Student: The target is a GAF domain-containing protein from an uncultured Bilophila species, with this sequence: MATLHDSDNTLLALVRTTFDAHSAVLFLPDQSGNYTVALSSTDGEPNVQEVTIAPGKGLVGWILRHKQPVIVNNLDMRHTFLGYYDEEDEGAVSAFMGCHIPEGGALCVDSVRPRAYSEEDQLLLHRFARHIARQVHSAGLASDGGPAPLFRAA

The starting minibinder has 87 residues: MREEIIRLAREIYDRNNEYLLEFIGQFLYRKLKKSGHVIISSEEFVEAFKNGNKEEYSEMISEILEKLDDENLEVLLELMKILAEFR

In silico complex, binder last:
């Protein structure tokens, strides 16, 4: 069974508040080989749209294709896009930070503040991403070859 | 709030799980750096944090709590609750 738990919603909200983000967005692979917004947490408008993103399209698609983190501290929507807001709303944010989730997906935050994110922030975002990966994949991956997953206590 | 954070932090320490201690350390580093209280690298901070004994770890957290505003204490409490549920 897919393993998005109630604690995953709480964790994503914690990501948003930890980084003082406008939105925190979790992308996970769907059954078609694309990536969808699995969870989001947003502070007011604009709201994250439920979209599907192909690898290589926009900042999120770049992360998904290259499996590498990105920080953009002065977003210029004339030359790039996020892909999870309506087009007219993407100018509401000025910074973006994202990283690849082990075994597939991306964890992203954005901010209305330019220059919001540092390399130290990226290290912490990666810690959140690894934690989410352990929770999302614990039922399937732990049964395949490892000790019982720690993510599903009780 | 501070008492609950310390209680959860000590519970987490008792699990003997470096992953959890590194997570907490990196989180605290970020909050201290943003407030101007950190003069060492994040790697040095996290290593000192995860390599102390339980009382040193607890004392480090207690000292850091005095430097955080209420909003950051609330965020830290939520992190501690989530990590305490990690099995």
């Amino acid at each position: 069974m897919a393993t998005l738990h109630d604690s995953d919603n709480t964790l994503l909200a914690l990501v948003r508040t930890t980084f003082d983000a406008h939105s925190a967005v979790l992308f996970l692979p769907d059954q078609s080989g694309n990536y969808t917004v699995a969870l989001s947490s947003t502070d007011g408008e604009p709201n994250v749209q439920e979209v599907t993103i192909a690898p290589g399209k926009g900042l999120v698609g770049w992360i998904l294709r290259h499996k590498q983190p990105v920080i953009v501290n002065n977003l210029d929507m004339r030359h790039t896009f996020l892909g999870y807001y309506d087009e007219e709303d993407e100018g509401a944010v000025s910074a973006f930070m994202g990283c690849h989730i082990p075994e597939g997906g991306a964890l992203c935050v954005d901010s209305v503040r330019p220059r919001a994110y540092s390399e130290e922030d990226q290290l912490l975002l990666h810690r959140f991403a690894r934690h989410i990966a352990r929770q999302v994949h614990s039922a399937g991956l732990a049964s395949d070859g490892g000790p019982a997953p720690l993510f599903r206590a009780a | 709030m501070r008492e609950e954070i310390i209680r959860l932090a000590r519970e987490i320490y008792d699990r003997n799980n470096e992953y959890l201690l590194e997570f907490i350390g990196q989180f605290l580093y970020r909050k201290l750096k943003k407030s101007g209280h950190v003069i060492i690298s994040s790697e040095e901070f996290v290593e000192a944090f995860k390599n102390g004994n339980k009382e040193e770890y607890s004392e480090m957290i207690s000292e850091i709590l005095e430097k955080l505003d209420d909003e950051n204490l609330e965020v830290l409490l939520e992190l501690m609750k989530i990590l305490a549920e990690f099995r």

Where do they meet?

Tutor: On a mostly helical face of the target. Its Leu11, Leu14, Phe19, Leu124 and Phe128 offer nonpolar surface, with Thr18 and His131 alongside, acidic Glu120 and Asp121 toward one end, and basic Arg127 and Arg134 toward the other. The binder covers this face with helix 2, helix 5 and a terminal loop. All the structures here are computed, so every effect on binding is a prediction, not a measurement.

Student: The first step mutates the binder with K33V and I82T. Is this variant predicted to hold the target more tightly?

Tutor: Seemingly not; its grip loosens greatly. In the starting design, Lys33 forms a salt bridge with the target's Glu120, and Ile82 rests against the target's Thr10, Leu11 and Leu14. Valine has no charge, and threonine is smaller and more polar than isoleucine. The variant finds no reliable placement, and either mutation could be responsible.

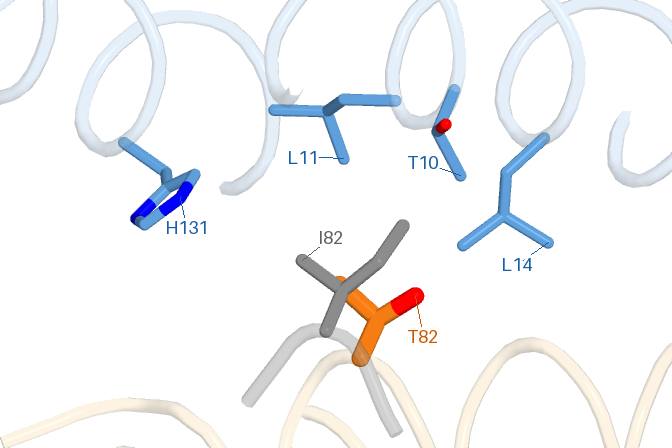
I82T near the target's Thr10, Leu11, Leu14 and His131, with the old side chain gray, the new one orange and target residues blue. Here and below, any dashes link polar atoms that lie close in one sampled model; the text goes by what most predictions agree on, which may be fewer bonds.

Student: Classify the predicted effect of V75M with F86L on affinity: enhancing, neutral or detrimental?

Tutor: Strongly detrimental. Val75 in helix 5 touches the target's Thr18, while Phe86 in the loop lies against its His131 and Arg134. Methionine adds length, and leucine gives up a flat ring suited to those side chains. With no trustworthy complex to inspect, this step alone cannot separate the two.

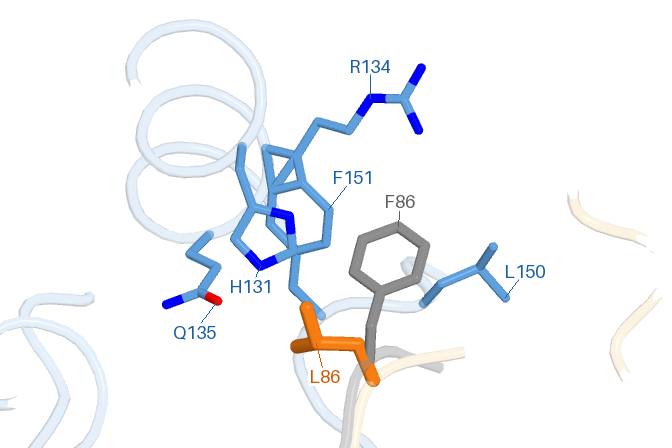
F86L, overlaid on the earlier pose, near the target's His131, Arg134 and Gln135.

Student: Claim: Y19L with E22L gives a better predicted binder than the running best. Agree or disagree?

Tutor: Disagree; it is expected to bind far worse. Both positions are in helix 2. Tyr19 hydrogen-bonds to the target's His131 and leans on Arg134, and Glu22 pairs with the target's Arg127. Leucines supply neither a ring nor a charge for this arginine-rich patch, which may be why no convincing pose emerges.

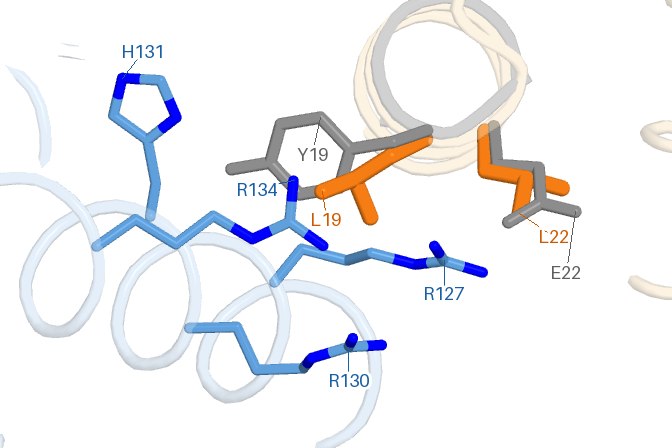
Y19L and E22L, overlaid on the earlier pose, near the target's Arg127, Arg130, His131 and Arg134.

Student: Should E22Y alone be considered a predicted downgrade?

Tutor: Yes, a large one. Tyrosine can stack against arginine, but it cannot replace Glu22's salt bridge to the target's Arg127, and the binding mode becomes uncertain. Together with the previous step, this suggests that the negative charge matters.

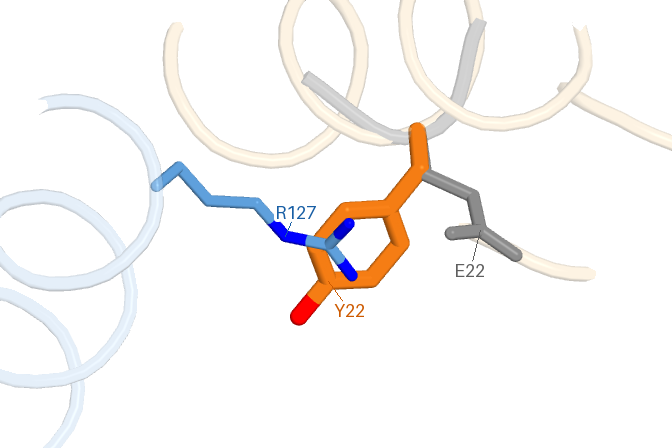
E22Y, overlaid on the earlier pose, beside the target's Arg127.

Student: Does V75M by itself hold on more tightly in the model?

Tutor: Seemingly yes, and it becomes the running best. Where valine touched the target's Thr18, methionine reaches Leu14 and Thr17, so a longer, flexible nonpolar chain probably fits better. Elsewhere, the binder's Phe27 now meets Phe128, its Glu78 meets Leu14, and its Lys34 forms a salt bridge with Asp121. This also points to F86L as the trouble in the earlier pair.

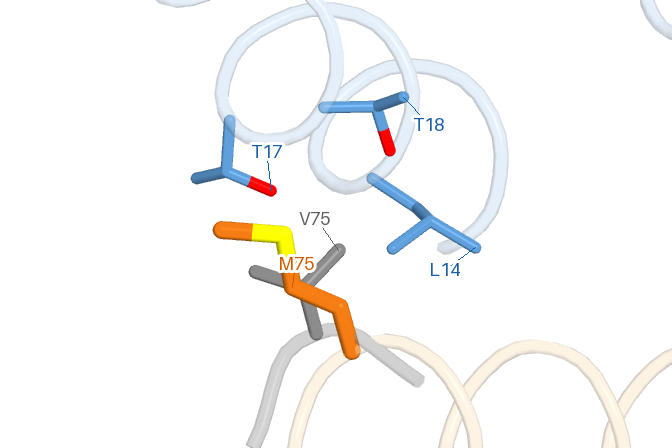
V75M beside the target's Leu14, Thr17 and Thr18.

Student: With Met75 carried forward, how would you classify the computed effect of I82E with R87N?

Tutor: Strongly detrimental. Ile82 sat against the target's Thr10 and Leu11. Glutamate keeps Leu11, leaves Thr10, and hydrogen-bonds to His131 and Gln135, while the binder's Lys34 loses its salt bridge. Position 87 has no lasting contact either way. Plausibly the new bonds cannot repay the cost of putting a charge against nonpolar surface, though I82E is not isolated.

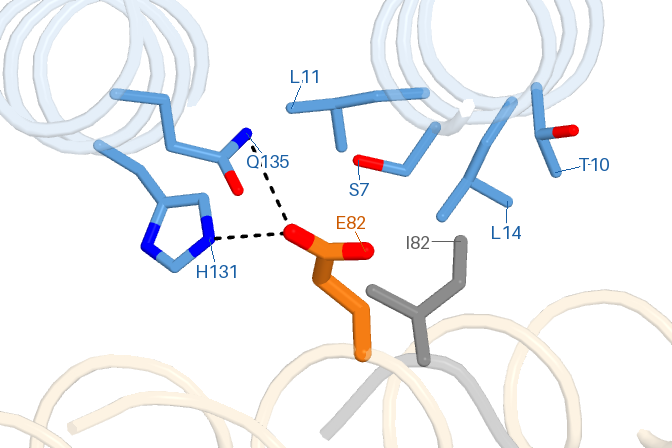
I82E among the target's Thr10, Leu11, Leu14, His131 and Gln135.

Student: Suppose I claim that Y19Q with K34H is predicted to bind better. Do you agree?

Tutor: No, the prediction is far worse, with no dependable pose. In the running best, Tyr19 hydrogen-bonds to the backbone and side chain of the target's His131 and lies against Arg134. Glutamine can hydrogen-bond but lacks the broad ring. Histidine at 34, shorter and mostly neutral, is a poor substitute for lysine opposite the target's Asp121. Either change might matter.

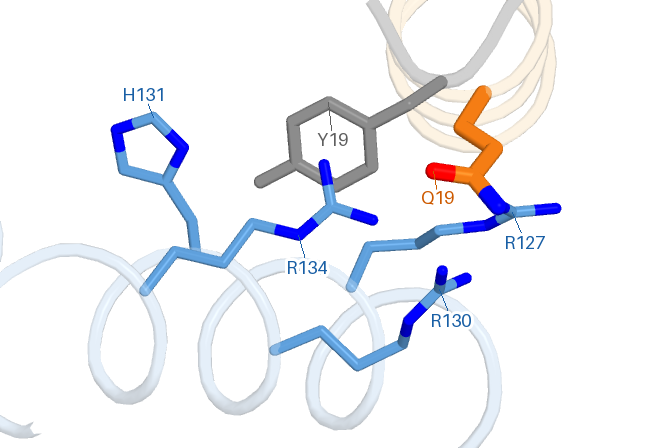
Y19Q, overlaid on the earlier pose, near the target's Arg127, Arg130, His131 and Arg134.

Student: Would Y29K with K34Y count as a modelled downgrade?

Tutor: Yes, a severe one. Tyr29 rested on the target's Glu120, and Lys34 paired with Asp121. The mutations effectively swap a ring and a positive charge, and the binder no longer settles convincingly. Keeping the same net charge near this acidic patch is apparently not enough.

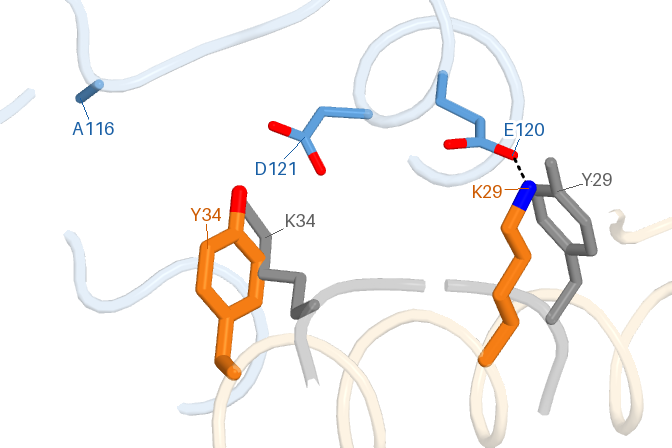
K34Y and Y29K near the target's Ala116, Glu120 and Asp121.

Student: Is the grip expected to tighten with K33R and S62K?

Tutor: Seemingly not; it stays similar, so neither is carried forward. Arg33 preserves lysine's contact and salt bridge with the target's Glu120, and position 62 in helix 4 makes no consistent contact before or after. The bridge from the binder's Lys34 to Asp121 disappears, which suggests it is dispensable.

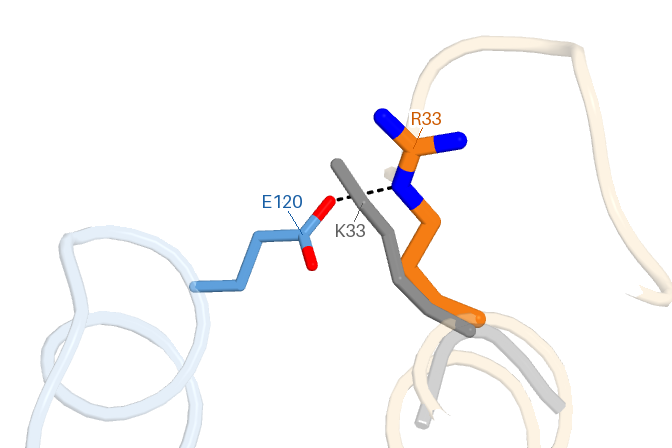
K33R beside the target's Glu120.

Student: Is K33N with L83T predicted to be enhancing, neutral or detrimental?

Tutor: Detrimental, by a wide margin, and no credible complex forms. Asparagine lacks the reach and charge that paired Lys33 with the target's Glu120. Leu83 only grazes the target's His131, but threonine is less favorable in a helix and could disturb helix 5. The blame cannot be divided.

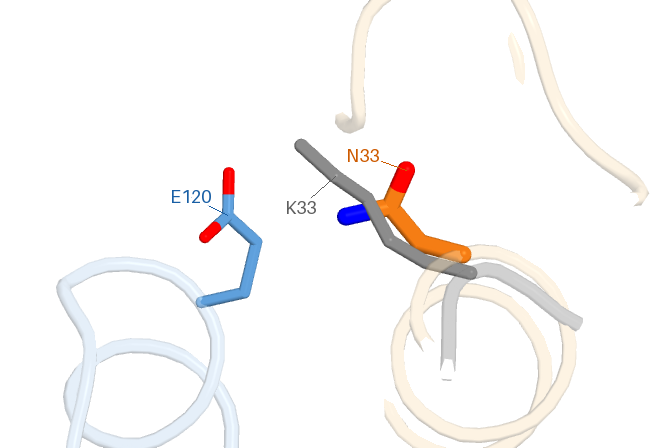
K33N, overlaid on the earlier pose, beside the target's Glu120.

Student: Claim: Q26Y improves predicted binding. Agree or disagree?

Tutor: Disagree; it is modelled to bind worse. Gln26 in helix 2 fits against the target's Leu123, Leu124 and Arg127. Tyrosine keeps only Arg127, and the neighboring Phe27 loses touch with the target's Phe128. The rigid ring probably fits poorly where a slim, flexible chain could nestle.

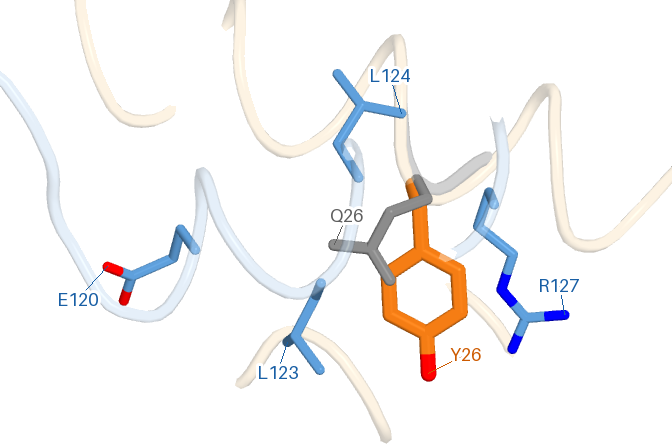
Q26Y near the target's Glu120, Leu123, Leu124 and Arg127.

Student: Do the predictions make K33R with R87N a downgrade?

Tutor: No, an upgrade, and both mutations enter the running best. Arg33 pairs with the target's Glu120 as lysine did, Asn87 makes no persistent contact, and the binder's Arg30 no longer rests against Asp121. The contacts do not explain the gain. Each mutation appeared earlier with another partner, but never alone, so neither can take the credit.

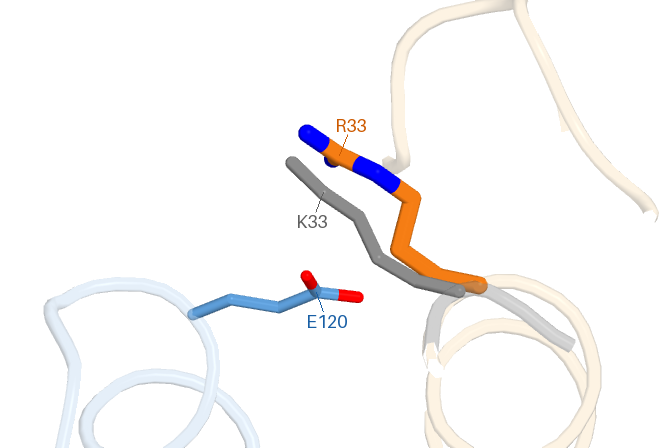
K33R next to the target's Glu120.

Student: From there, is F27L with R33T expected to hold on more tightly?

Tutor: Seemingly not; its grip is far looser, and its placement is uncertain. Phe27 spans the target's Thr18, Leu124 and Phe128, which the smaller leucine may not manage. Threonine at 33 also gives up the salt bridge to Glu120. Both are plausible costs.

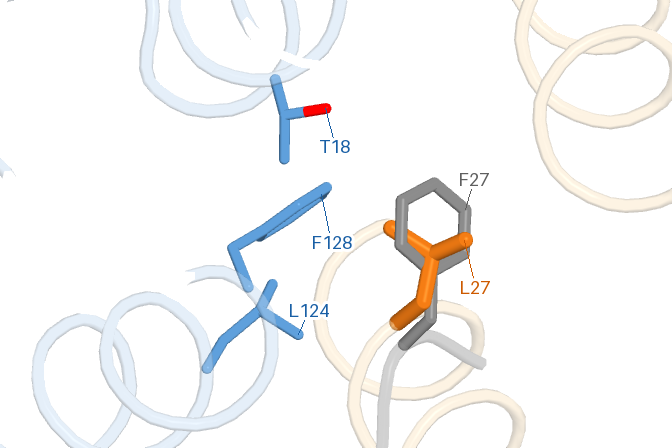
F27L among the target's Thr18, Leu124 and Phe128.

Student: Which class does the prediction give F23L with R30H?

Tutor: Enhancing, so this pair joins the running best. Leu23 keeps phenylalanine's contacts with the target's Arg127, Phe128 and His131, but leaves Leu124. Like arginine, His30 hydrogen-bonds to the backbone of Thr18 and rests on Phe19 and Leu124, while a hydrogen bond replaces the salt bridge to Asp121.

Elsewhere, the binder's Glu22 settles against Arg127, Met75 against Thr18 and Leu83 against His131, and Tyr19 loses its hydrogen bonds and contact with His131. The smaller side chains may let the helices seat better, but their separate contributions are unknown.

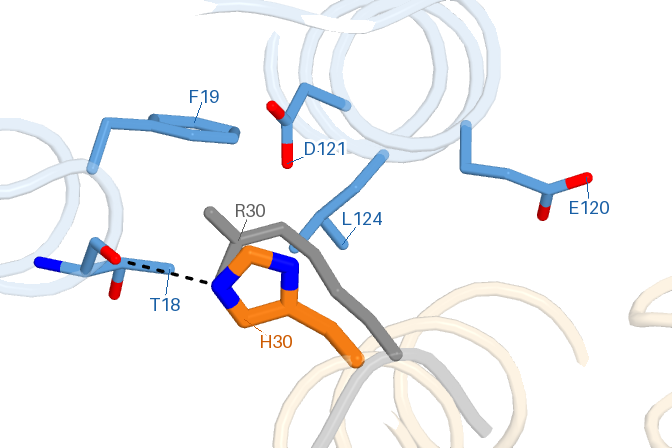
R30H near the target's Thr18, Phe19, Glu120, Asp121 and Leu124.

Student: Claim: Q26Y with F27H gives a better predicted binder. Agree or disagree?

Tutor: Disagree; it is expected to bind far worse, with no reliable pose. Gln26 lies against the target's Leu123 and Leu124 and now hydrogen-bonds to Arg127. Tyrosine there was already unfavorable alone, and a polar histidine in place of Phe27, against Leu124 and Phe128, may add to the damage.

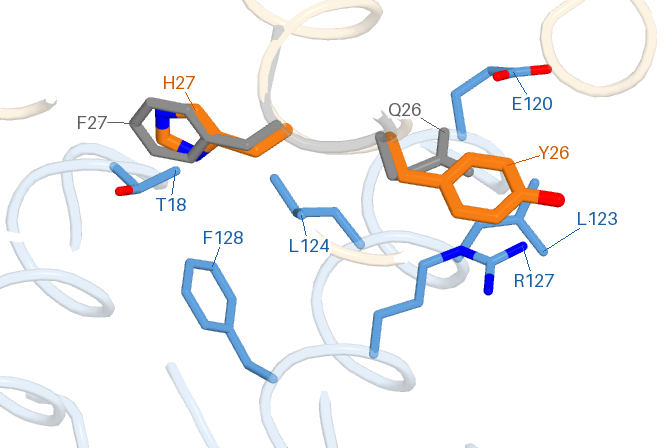
Q26Y and F27H, overlaid on the earlier pose, near the target's Thr18, Leu123, Leu124, Arg127 and Phe128.

Student: Which design is best overall?

Tutor: The one carrying F23L, R30H, K33R, V75M and R87N. It is predicted to bind far better than the start, with a confidently modelled interface: MREEIIRLAREIYDRNNEYLLELIGQFLYHKLRKSGHVIISSEEFVEAFKNGNKEEYSEMISEILEKLDDENLEMLLELMKILAEFN

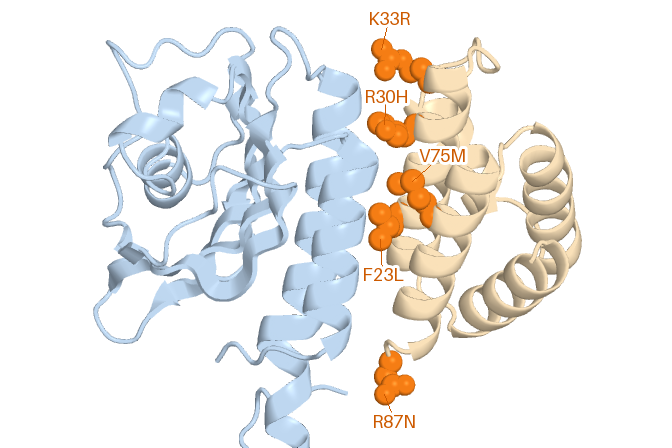
The final complex, with the target pale blue, the binder pale orange and side chains that differ from the start as orange spheres.

Student: So what does this target want from a binder?

Tutor: The predictions favor a nonpolar center with well-placed polar partners around it. On binder helix 2, that means Leu23 and aromatic Phe27 over the target's Phe128, slender Gln26 against Leu123 and Leu124, and His30 hydrogen-bonding to Thr18 and Asp121. Acidic Glu22 pairs with Arg127 and Arg130, and Tyr19 offers a ring to Arg130 and Arg134.

On helix 5, they favor a long Met75 and nonpolar Leu79 and Ile82 along the target's stretch from Thr10 to Thr18, followed by Leu83 and aromatic Phe86 at His131. Lysine or arginine seems safest at 33, although in the final model the binder's Ser42 partners Glu120 instead.

The clearest things to avoid are tyrosine at 22 or 26, and probably leucine at 86. With less certainty, since these came in pairs, the predictions also disfavor losing the rings at 19 and 27, short neutral residues at 33, and polar residues at 82.